Designing a minibinder against a Helicobacter Knr4/Smi1-like domain-containing protein

Target sequence: MKLPKDFEDYCEAYGNFNENGLEIFGTLKSQATDKLPAFQAATKLYSQHYDLEENEIVIYYDDYLNAVVVLNEEGEMFNVDLEDRQKIATSFKEWFLTKCEEFEIKEIKEF

Starting binder sequence: NLQYLPYDPEAERIAEEMFEEAEREYEEFKREVEEKGAKGPRKRLQNFYRDLVKRIIRDYYETFQ

Here is the predicted structure of the unmutated complex.
């Protein structure tokens, strides 16, 4: 899967994000290339029990909805629970800014 | 399933061993829920797996940072 540009920029800016209860999978913060990125580990784990499309990665778990949040190659985002899926954003950046507002994140790095 | 996977086979192998252990833990918990006839088994399994995945990812990356 080719990653959407805004998600790549997010990973470069943050590595992983874990602030104020908002935990978003990304990559390792270090430059170590001998470890799987967190989003790949999350994708492999959740794909065992959730019905994910071939070119989707898991970038978040919504505890309130009990759904994985996936990003596809076109930059679209979906909530995927055990029964249904619903498109929730047209880009990772749109979704990220919405979640930061929801979780009252006060300072956001530009990406 | 993932097209852009890292090309370091050792990192992939180590991660897969951890993923296999996760499945063993999940199956053990599932068996207990079914044997005890617990109510709401689907929700219990879903919550357990969510917590399991979060723990595994935190442990994997904190240990190797």
């Amino acid at each position: 899967m080719k990653l959407p540009k805004d998600f790549e920029d997010y990973c470069e800016a943050y590595g992983n994000f874990n602030e104020n209860g908002l935990e978003i999978f990304g990559t390792l913060k270090s430059q170590a290339t001998d470890k799987l990125p967190a989003f790949q580990a999350a994708t492999k784990l959740y794909s065992q029990h959730y019905d994910l499309e071939e070119n989707e990665i898991v970038i978040y778990y919504d505890d309130y909805l009990n759904a994985v949040v996936v990003l596809n190659e076109e930059g679209e985002m979906f909530n995927v629970d055990l029964e249904d899926r619903q498109k929730i954003a047209t880009s990772f950046k749109e979704w990220f800014l919405t979640k930061c507002e929801e979780f009252e994140i006060k300072e956001i790095k530009e990406f | 399933n993932l097209q852009y996977l890292p090309y370091d086979p050792e990192a992939e192998r180590i991660a897969e061993e951890m993923f296999e252990e996760a499945e063993r833990e999940y199956e053990e918990f599932k068996r207990e829920v079914e044997e005890k006839g617990a109510k709401g088994p689907r929700k219990r399994l879903q919550n357990f797996y969510r917590d399991l995945v979060k723990r595994i990812i935190r442990d994997y990356y904190e240990t190797f940072q």

The target is a Knr4/Smi1-like domain-containing protein from Helicobacter, and the binder is a 65-residue chain that meets it with two helices and an N-terminal loop. The site has a hydrophobic middle, including target Phe25, Leu36, Ala41, Ala42, Leu45 and Tyr46. Around it lie polar target residues: Asp34 and Lys35 in a loop, Gln48 and His49 on a helix, and the acidic Glu23, Asp63 and Glu83.

All structures and outcomes here are computed predictions, not laboratory measurements. Each mutant is compared with the baseline, the most favored design up to that point.

Problem: In the binder's second helix, what does Arg50→Lys do?

Solution: The swap is predicted to be beneficial. Lysine keeps arginine's contact with target Tyr61 and its salt bridge to target Asp63, but gives up the hydrogen bond to target Asn66. Elsewhere, binder Asp8 gains a salt bridge to target Lys35. The local contacts do not explain the gain, which may reflect a shift in how the binder sits. Lys50 is carried forward.

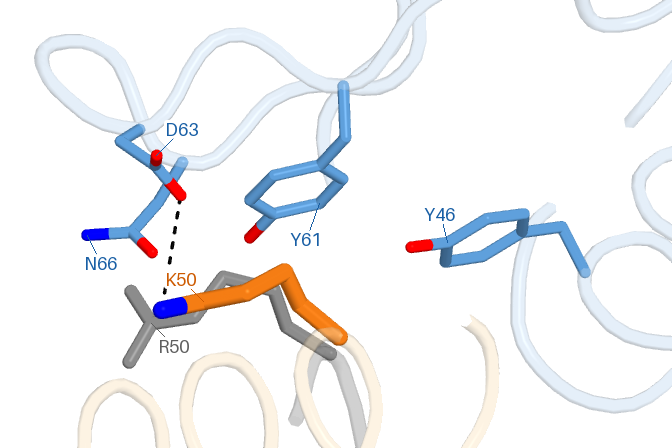
Arg50→Lys, with the old side chain in gray, the new one in orange, and target Tyr46, Tyr61, Asp63 and Asn66 in blue. Only one of the repeated predictions is pictured each time, with dashes for its possible hydrogen bonds; some don't hold up in repeat predictions, and the text doesn't count them.

Problem: How does Glu23→Gln, in the binder's first helix, fare?

Solution: It is expected to hurt. The amide, like the acid, lies against target Gln48 and hydrogen-bonds to target His49. Removing the charge leaves those contacts intact, so the cause is unclear, although the distant salt bridge from binder Asp8 to target Lys35 disappears. The baseline keeps glutamate.

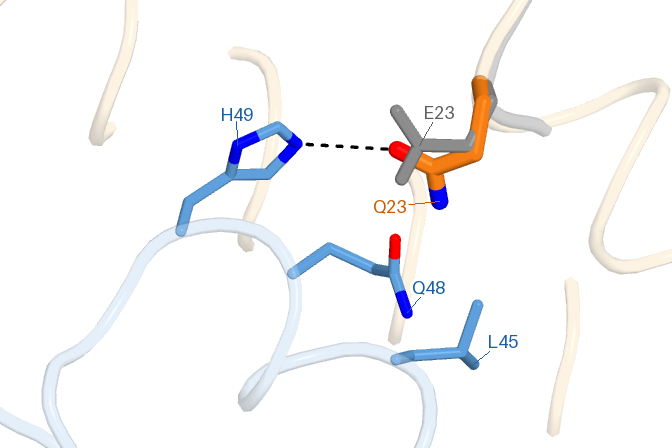
Glu23→Gln beside target Leu45, Gln48 and His49.

Problem: What follows from Tyr61→Asp, late in the binder's second helix?

Solution: This is a predicted gain. In the baseline, the tyrosine rests against target Leu28 and Ala38. Aspartate touches target Leu28 and Lys29, and hydrogen-bonds to the target backbone at Lys29 and Ser30 and to the Ser30 side chain. A short carboxylate probably suits this loop because it can accept hydrogen bonds from closely spaced donors. Binder Tyr60 now reaches target Leu28 too. Asp61 joins the baseline.

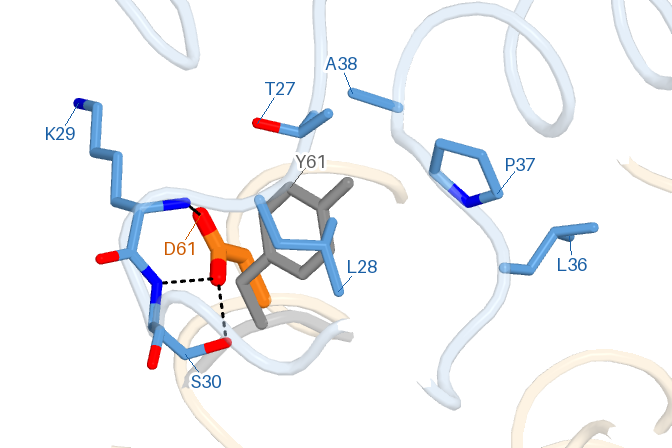
Tyr61→Asp among target residues including Leu28, Lys29, Ser30 and Ala38.

Problem: What happens when Tyr49→Gln in the second helix is paired with Gln65→Ile at the binder's C-terminus?

Solution: The pair is predicted to be neutral. Glutamine preserves the tyrosine's hydrogen bond to the backbone of target Leu45 and its contacts with target Tyr46 and His49, while losing the packing against Leu45. At the terminus, contact with target Ser30 gives way to a faint brush with target Lys35. Glutamine may cover much of the ring's role, but neither swap is kept.

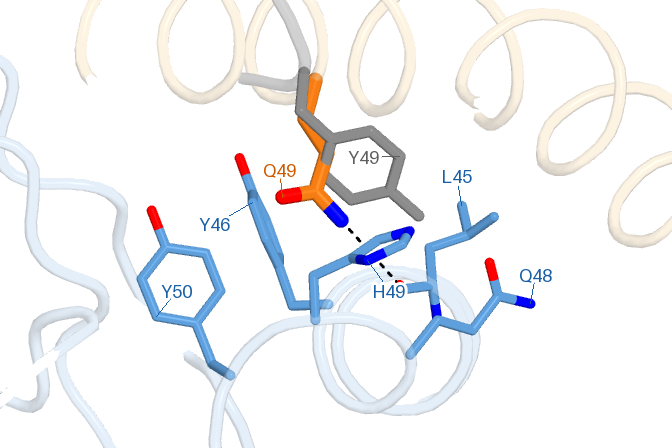
Tyr49→Gln with target Leu45, Tyr46, Gln48, His49 and Tyr50.

Problem: Does Ala22→Leu, in the binder's first helix, change the prediction?

Solution: No real change is expected. Alanine hardly reaches target Leu45, whereas leucine sits against it. Binder Ile56 loses its own contact with that residue, however, so one hydrophobic contact may simply replace another. Ala22 stays.

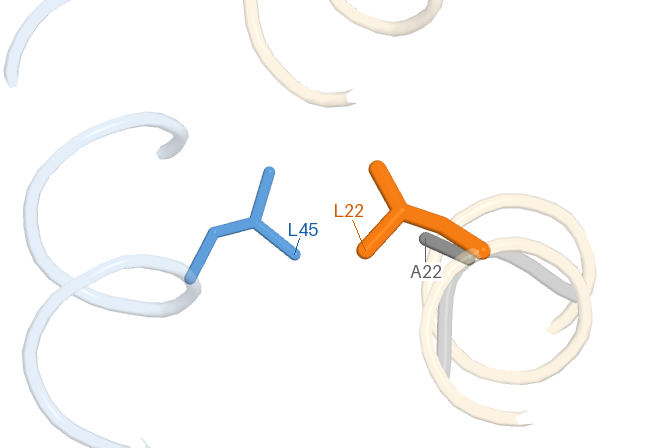
Ala22→Leu next to target Leu45.

Problem: In the binder's N-terminal loop, what is the effect of Asp8→Ser?

Solution: The predicted effect is neutral. Serine retains the backbone-to-backbone hydrogen bond with target Asp34. It loses the packing and salt bridge with target Lys35, but also removes a negative charge from beside Asp34. The lost attraction and the relieved repulsion plausibly cancel. The baseline keeps Asp8.

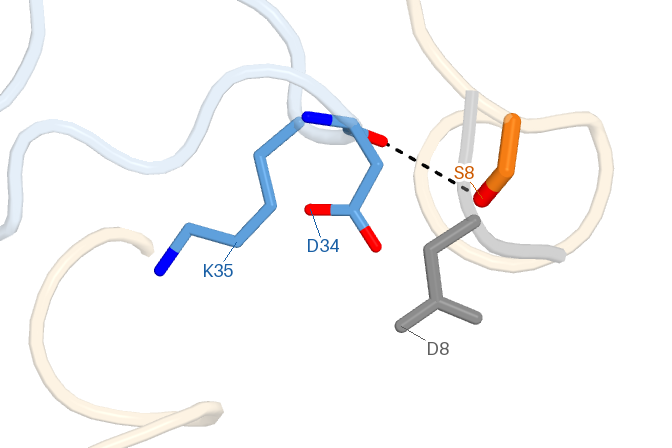
Asp8→Ser near target Asp34 and Lys35.

Problem: How does the binder fare with Glu23→Gln in its first helix and Ile56→Val in its second?

Solution: This mutant is expected to be a stronger binder. Gln23 keeps the hydrogen bond to target His49 and adds a contact with target Gln48 that glutamate lacks in this baseline. Valine, though smaller than isoleucine, still meets target Leu45. Glutamine alone is a predicted loss in an earlier background, but valine is never tested alone and binder Asp61 has since arrived, so the credit cannot be assigned. Both swaps are carried forward.

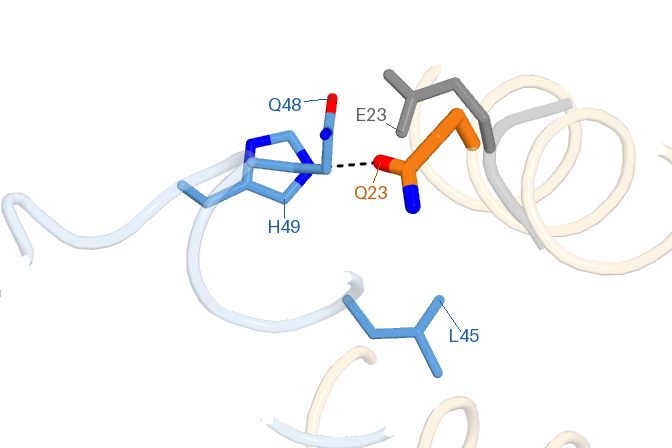
Glu23→Gln alongside target Leu45, Gln48 and His49.

Problem: What does Leu2→Pro do near the binder's N-terminus?

Solution: It is expected neither to help nor to hurt. The backbone of Leu2 hydrogen-bonds to target Gln40, while proline makes no lasting contact with the target. A bond so close to a chain end, where the backbone is often mobile, probably contributes little. Leu2 remains.

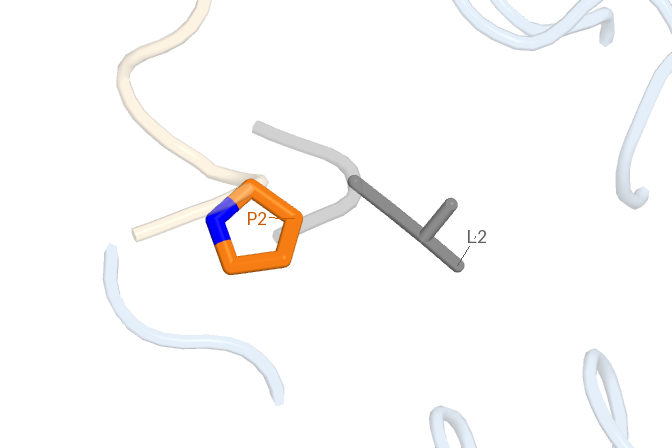
Leu2→Pro, with the old binder overlaid on the new pose and no target residue near enough to draw.

Problem: What comes of combining Phe19→Tyr in the binder's first helix with Ile57→Phe in its second?

Solution: The result is a large predicted loss. In the baseline, Phe19 lies against target Leu36, Ala41, Lys44 and Leu45, and Ile57 nestles among target Phe25, Ala38, Ala41, Ala42 and Leu45. The mutant cannot be placed reliably on the target, so its contacts are unknown. Burying a hydroxyl at position 19 could be costly, and a ring at 57 could crowd the target helix. Either or both may be responsible, and neither is kept.

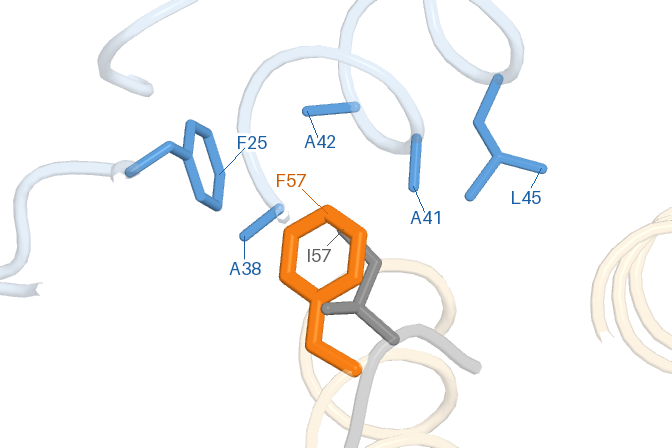
Ile57→Phe with target Phe25, Ala38, Ala41, Ala42 and Leu45.

Problem: Ala11→Arg and Gln23→Ile both fall in the binder's first helix. What is their joint effect?

Solution: Together they are predicted to be deleterious. Arginine trades alanine's contact with target Lys35 for a salt bridge to target Asp34, while binder Asp8 loses its backbone hydrogen bond to that aspartate. Isoleucine still touches target Gln48, but its side chain cannot hydrogen-bond to target His49. The lost bonds may outweigh the new bridge, though the swaps cannot be judged separately. The baseline stands.

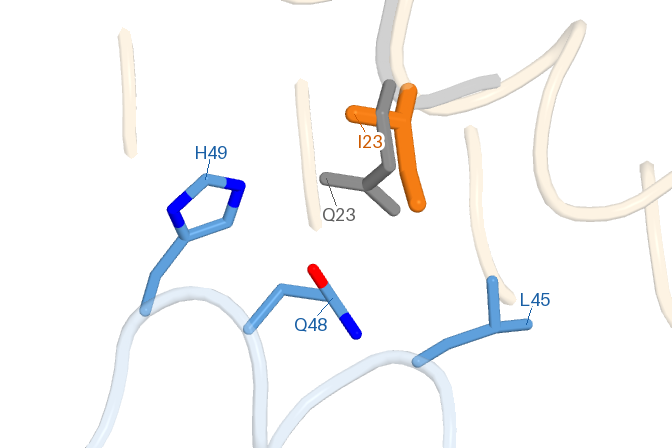
Gln23→Ile facing target Leu45, Gln48 and His49.

Problem: How does Arg42→Val, early in the binder's second helix, compare with the baseline?

Solution: Predicted binding is about the same. Arginine lies along target Leu82 and Glu83 and forms a salt bridge with the latter, whereas valine only grazes Leu82. A salt bridge at the rim competes with water, which may explain why this one is dispensable. The swap is not adopted.

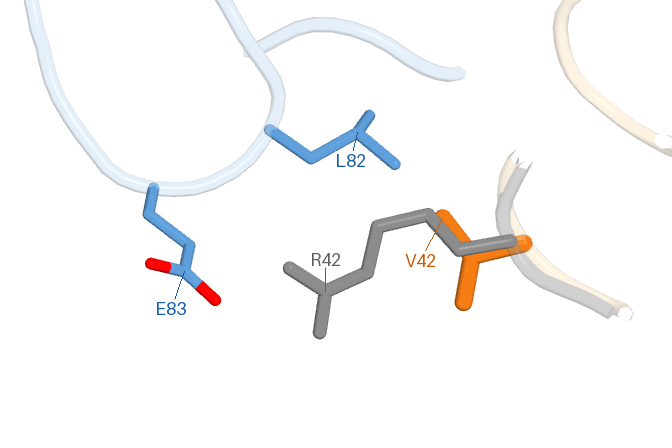
Arg42→Val beside target Leu82 and Glu83.

Problem: With binder Gln23 and Val56 now in place, what does the loop swap Asp8→Ser do?

Solution: It is again predicted to be neutral. This time serine only skims target Asp34, losing the backbone hydrogen bond along with the charge repulsion there and the salt bridge to target Lys35. Binder Tyr60 and Asp61 pick up contacts with that lysine, which may compensate. Asp8 stays.

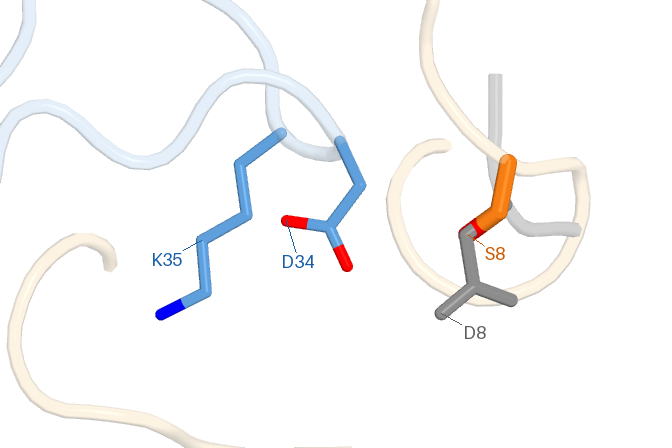
Asp8→Ser alongside target Asp34 and Lys35.

Problem: What is the outcome of Leu2→Lys in the binder's N-terminal loop together with Ile57→Asn in its second helix?

Solution: This mutant is expected to be a much weaker binder. Lys2 loses the backbone hydrogen bond to target Gln40 and makes only glancing contact with target Glu8 and Glu12. Asn57 scarcely engages target Phe25, Ala38, Ala41 and Ala42, and no longer reaches target Leu45. Since position 2 tolerates proline, the likelier cause is the polar amide in isoleucine's hydrophobic seat, although that swap is not isolated. Both are dropped.

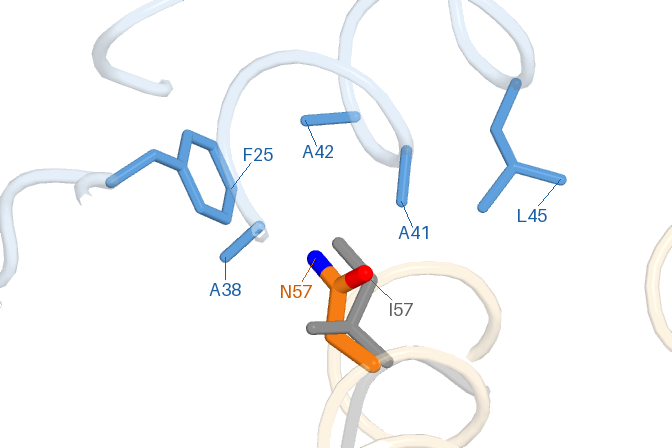
Ile57→Asn among target Phe25, Ala38, Ala41, Ala42 and Leu45.

Problem: How does the binder respond to Tyr4→Gln in its N-terminal loop?

Solution: The prediction is essentially unchanged. Tyrosine makes only marginal contact with target Gln40, and glutamine has no consistent partner on the target. There seems to be little here to lose. The baseline retains Tyr4.

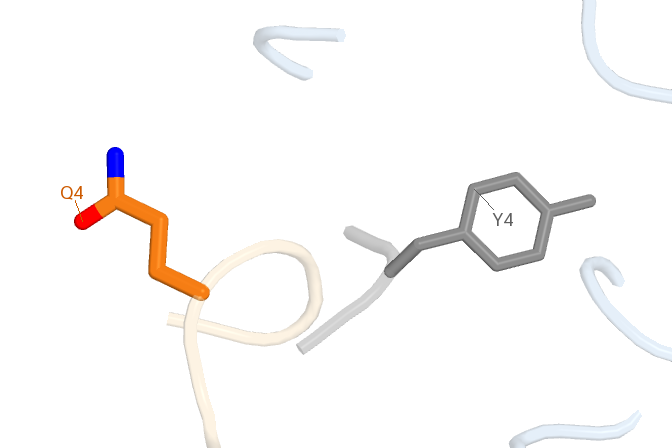
Tyr4→Gln, with the old binder superimposed on the new pose and no target residue within drawing range.

Problem: What does Ala11→Glu do in the binder's first helix?

Solution: Neither a gain nor a loss is predicted. Alanine simply touches target Lys35. Glutamate adds a salt bridge to it, but also brings a like charge up against target Asp34. Meanwhile binder Asp8 loses its own bridge to the lysine, so the two binder acids appear to trade one partner. Ala11 is retained.

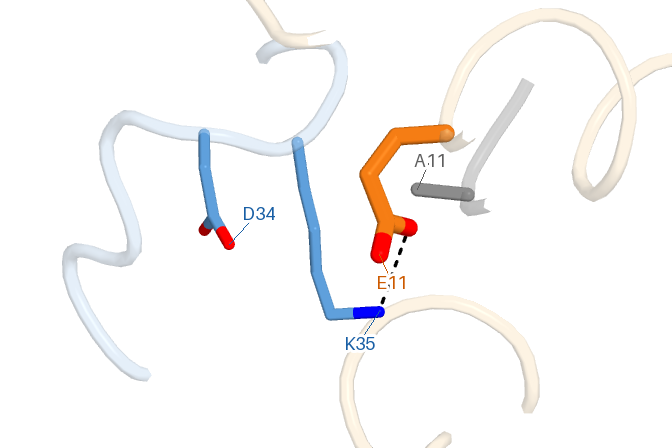
Ala11→Glu next to target Asp34 and Lys35.

Problem: In the binder's second helix, what follows from Asn47→Thr?

Solution: The swap is predicted to be neutral. Both side chains only brush target Asn66. The starting design's hydrogen bond between these positions is already absent from the baseline, so threonine probably has little to disrupt. Asn47 stays.

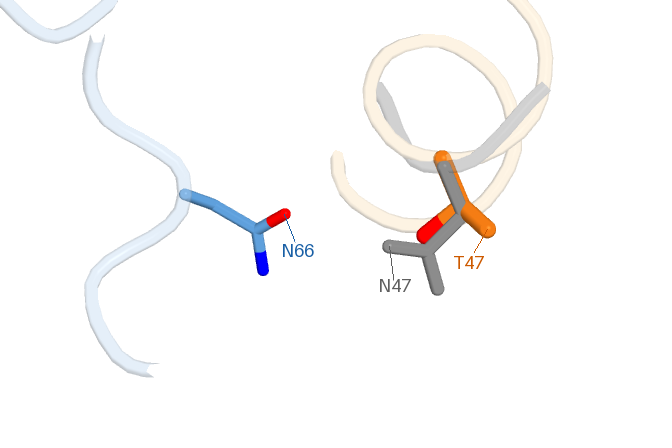
Asn47→Thr near target Asn66.

Problem: How does Tyr26→Val, in the binder's first helix, fare?

Solution: It is predicted to be strongly deleterious. The tyrosine rests against target His49, which the short valine can hardly reach. Binder Gln46 also loses its hydrogen bond to target Tyr50 and its packing against target Asn66, and a new salt bridge from binder Lys54 to target Asp63 does not make up the difference. The ring may brace this end of the interface, and valine's low helix propensity could add to the cost. Tyr26 is kept.

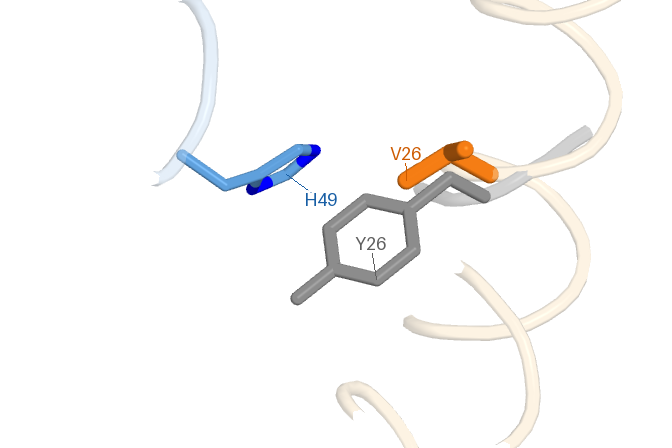
Tyr26→Val beside target His49.

The best design of the series carries Glu23→Gln, Arg50→Lys, Ile56→Val and Tyr61→Asp. It is expected to be a much stronger binder than the starting design, and its interface is modelled with confidence.

Final binder sequence: NLQYLPYDPEAERIAEEMFEEAQREYEEFKREVEEKGAKGPRKRLQNFYKDLVKRVIRDYDETFQ

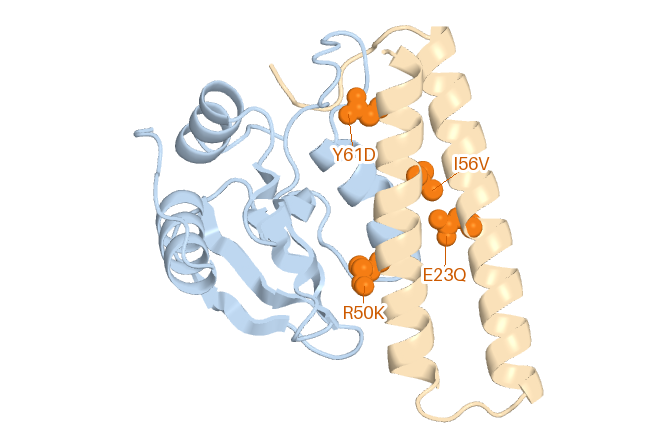
The whole final complex, with the target in pale blue, the binder in pale orange and the side chains that differ from the start as orange spheres.

For this target, the predictions favor a closely fitted hydrophobic center, with binder Phe19 and Ile57 covering the patch around target Ala41 and Leu45, and binder Val53 and Val56 alongside. They also favor the aromatic reach of binder Tyr26 toward target His49. Around that center they favor polar partners: binder Asp61 for the target's Lys29–Ser30 loop, binder Lys50 for target Asp63, and a hydrogen bond from binder position 23 to target His49, where glutamine is favored only in the company of binder Val56 and Asp61.

Binder positions 2, 4, 8, 11, 22, 42, 47, 49 and 65 each accept a swap with little predicted effect, and an added salt bridge at the rim is no assurance of a gain. The changes to avoid are shrinking binder Tyr26 and, on the less direct evidence of paired swaps, adding bulk or polarity at binder positions 19 and 57.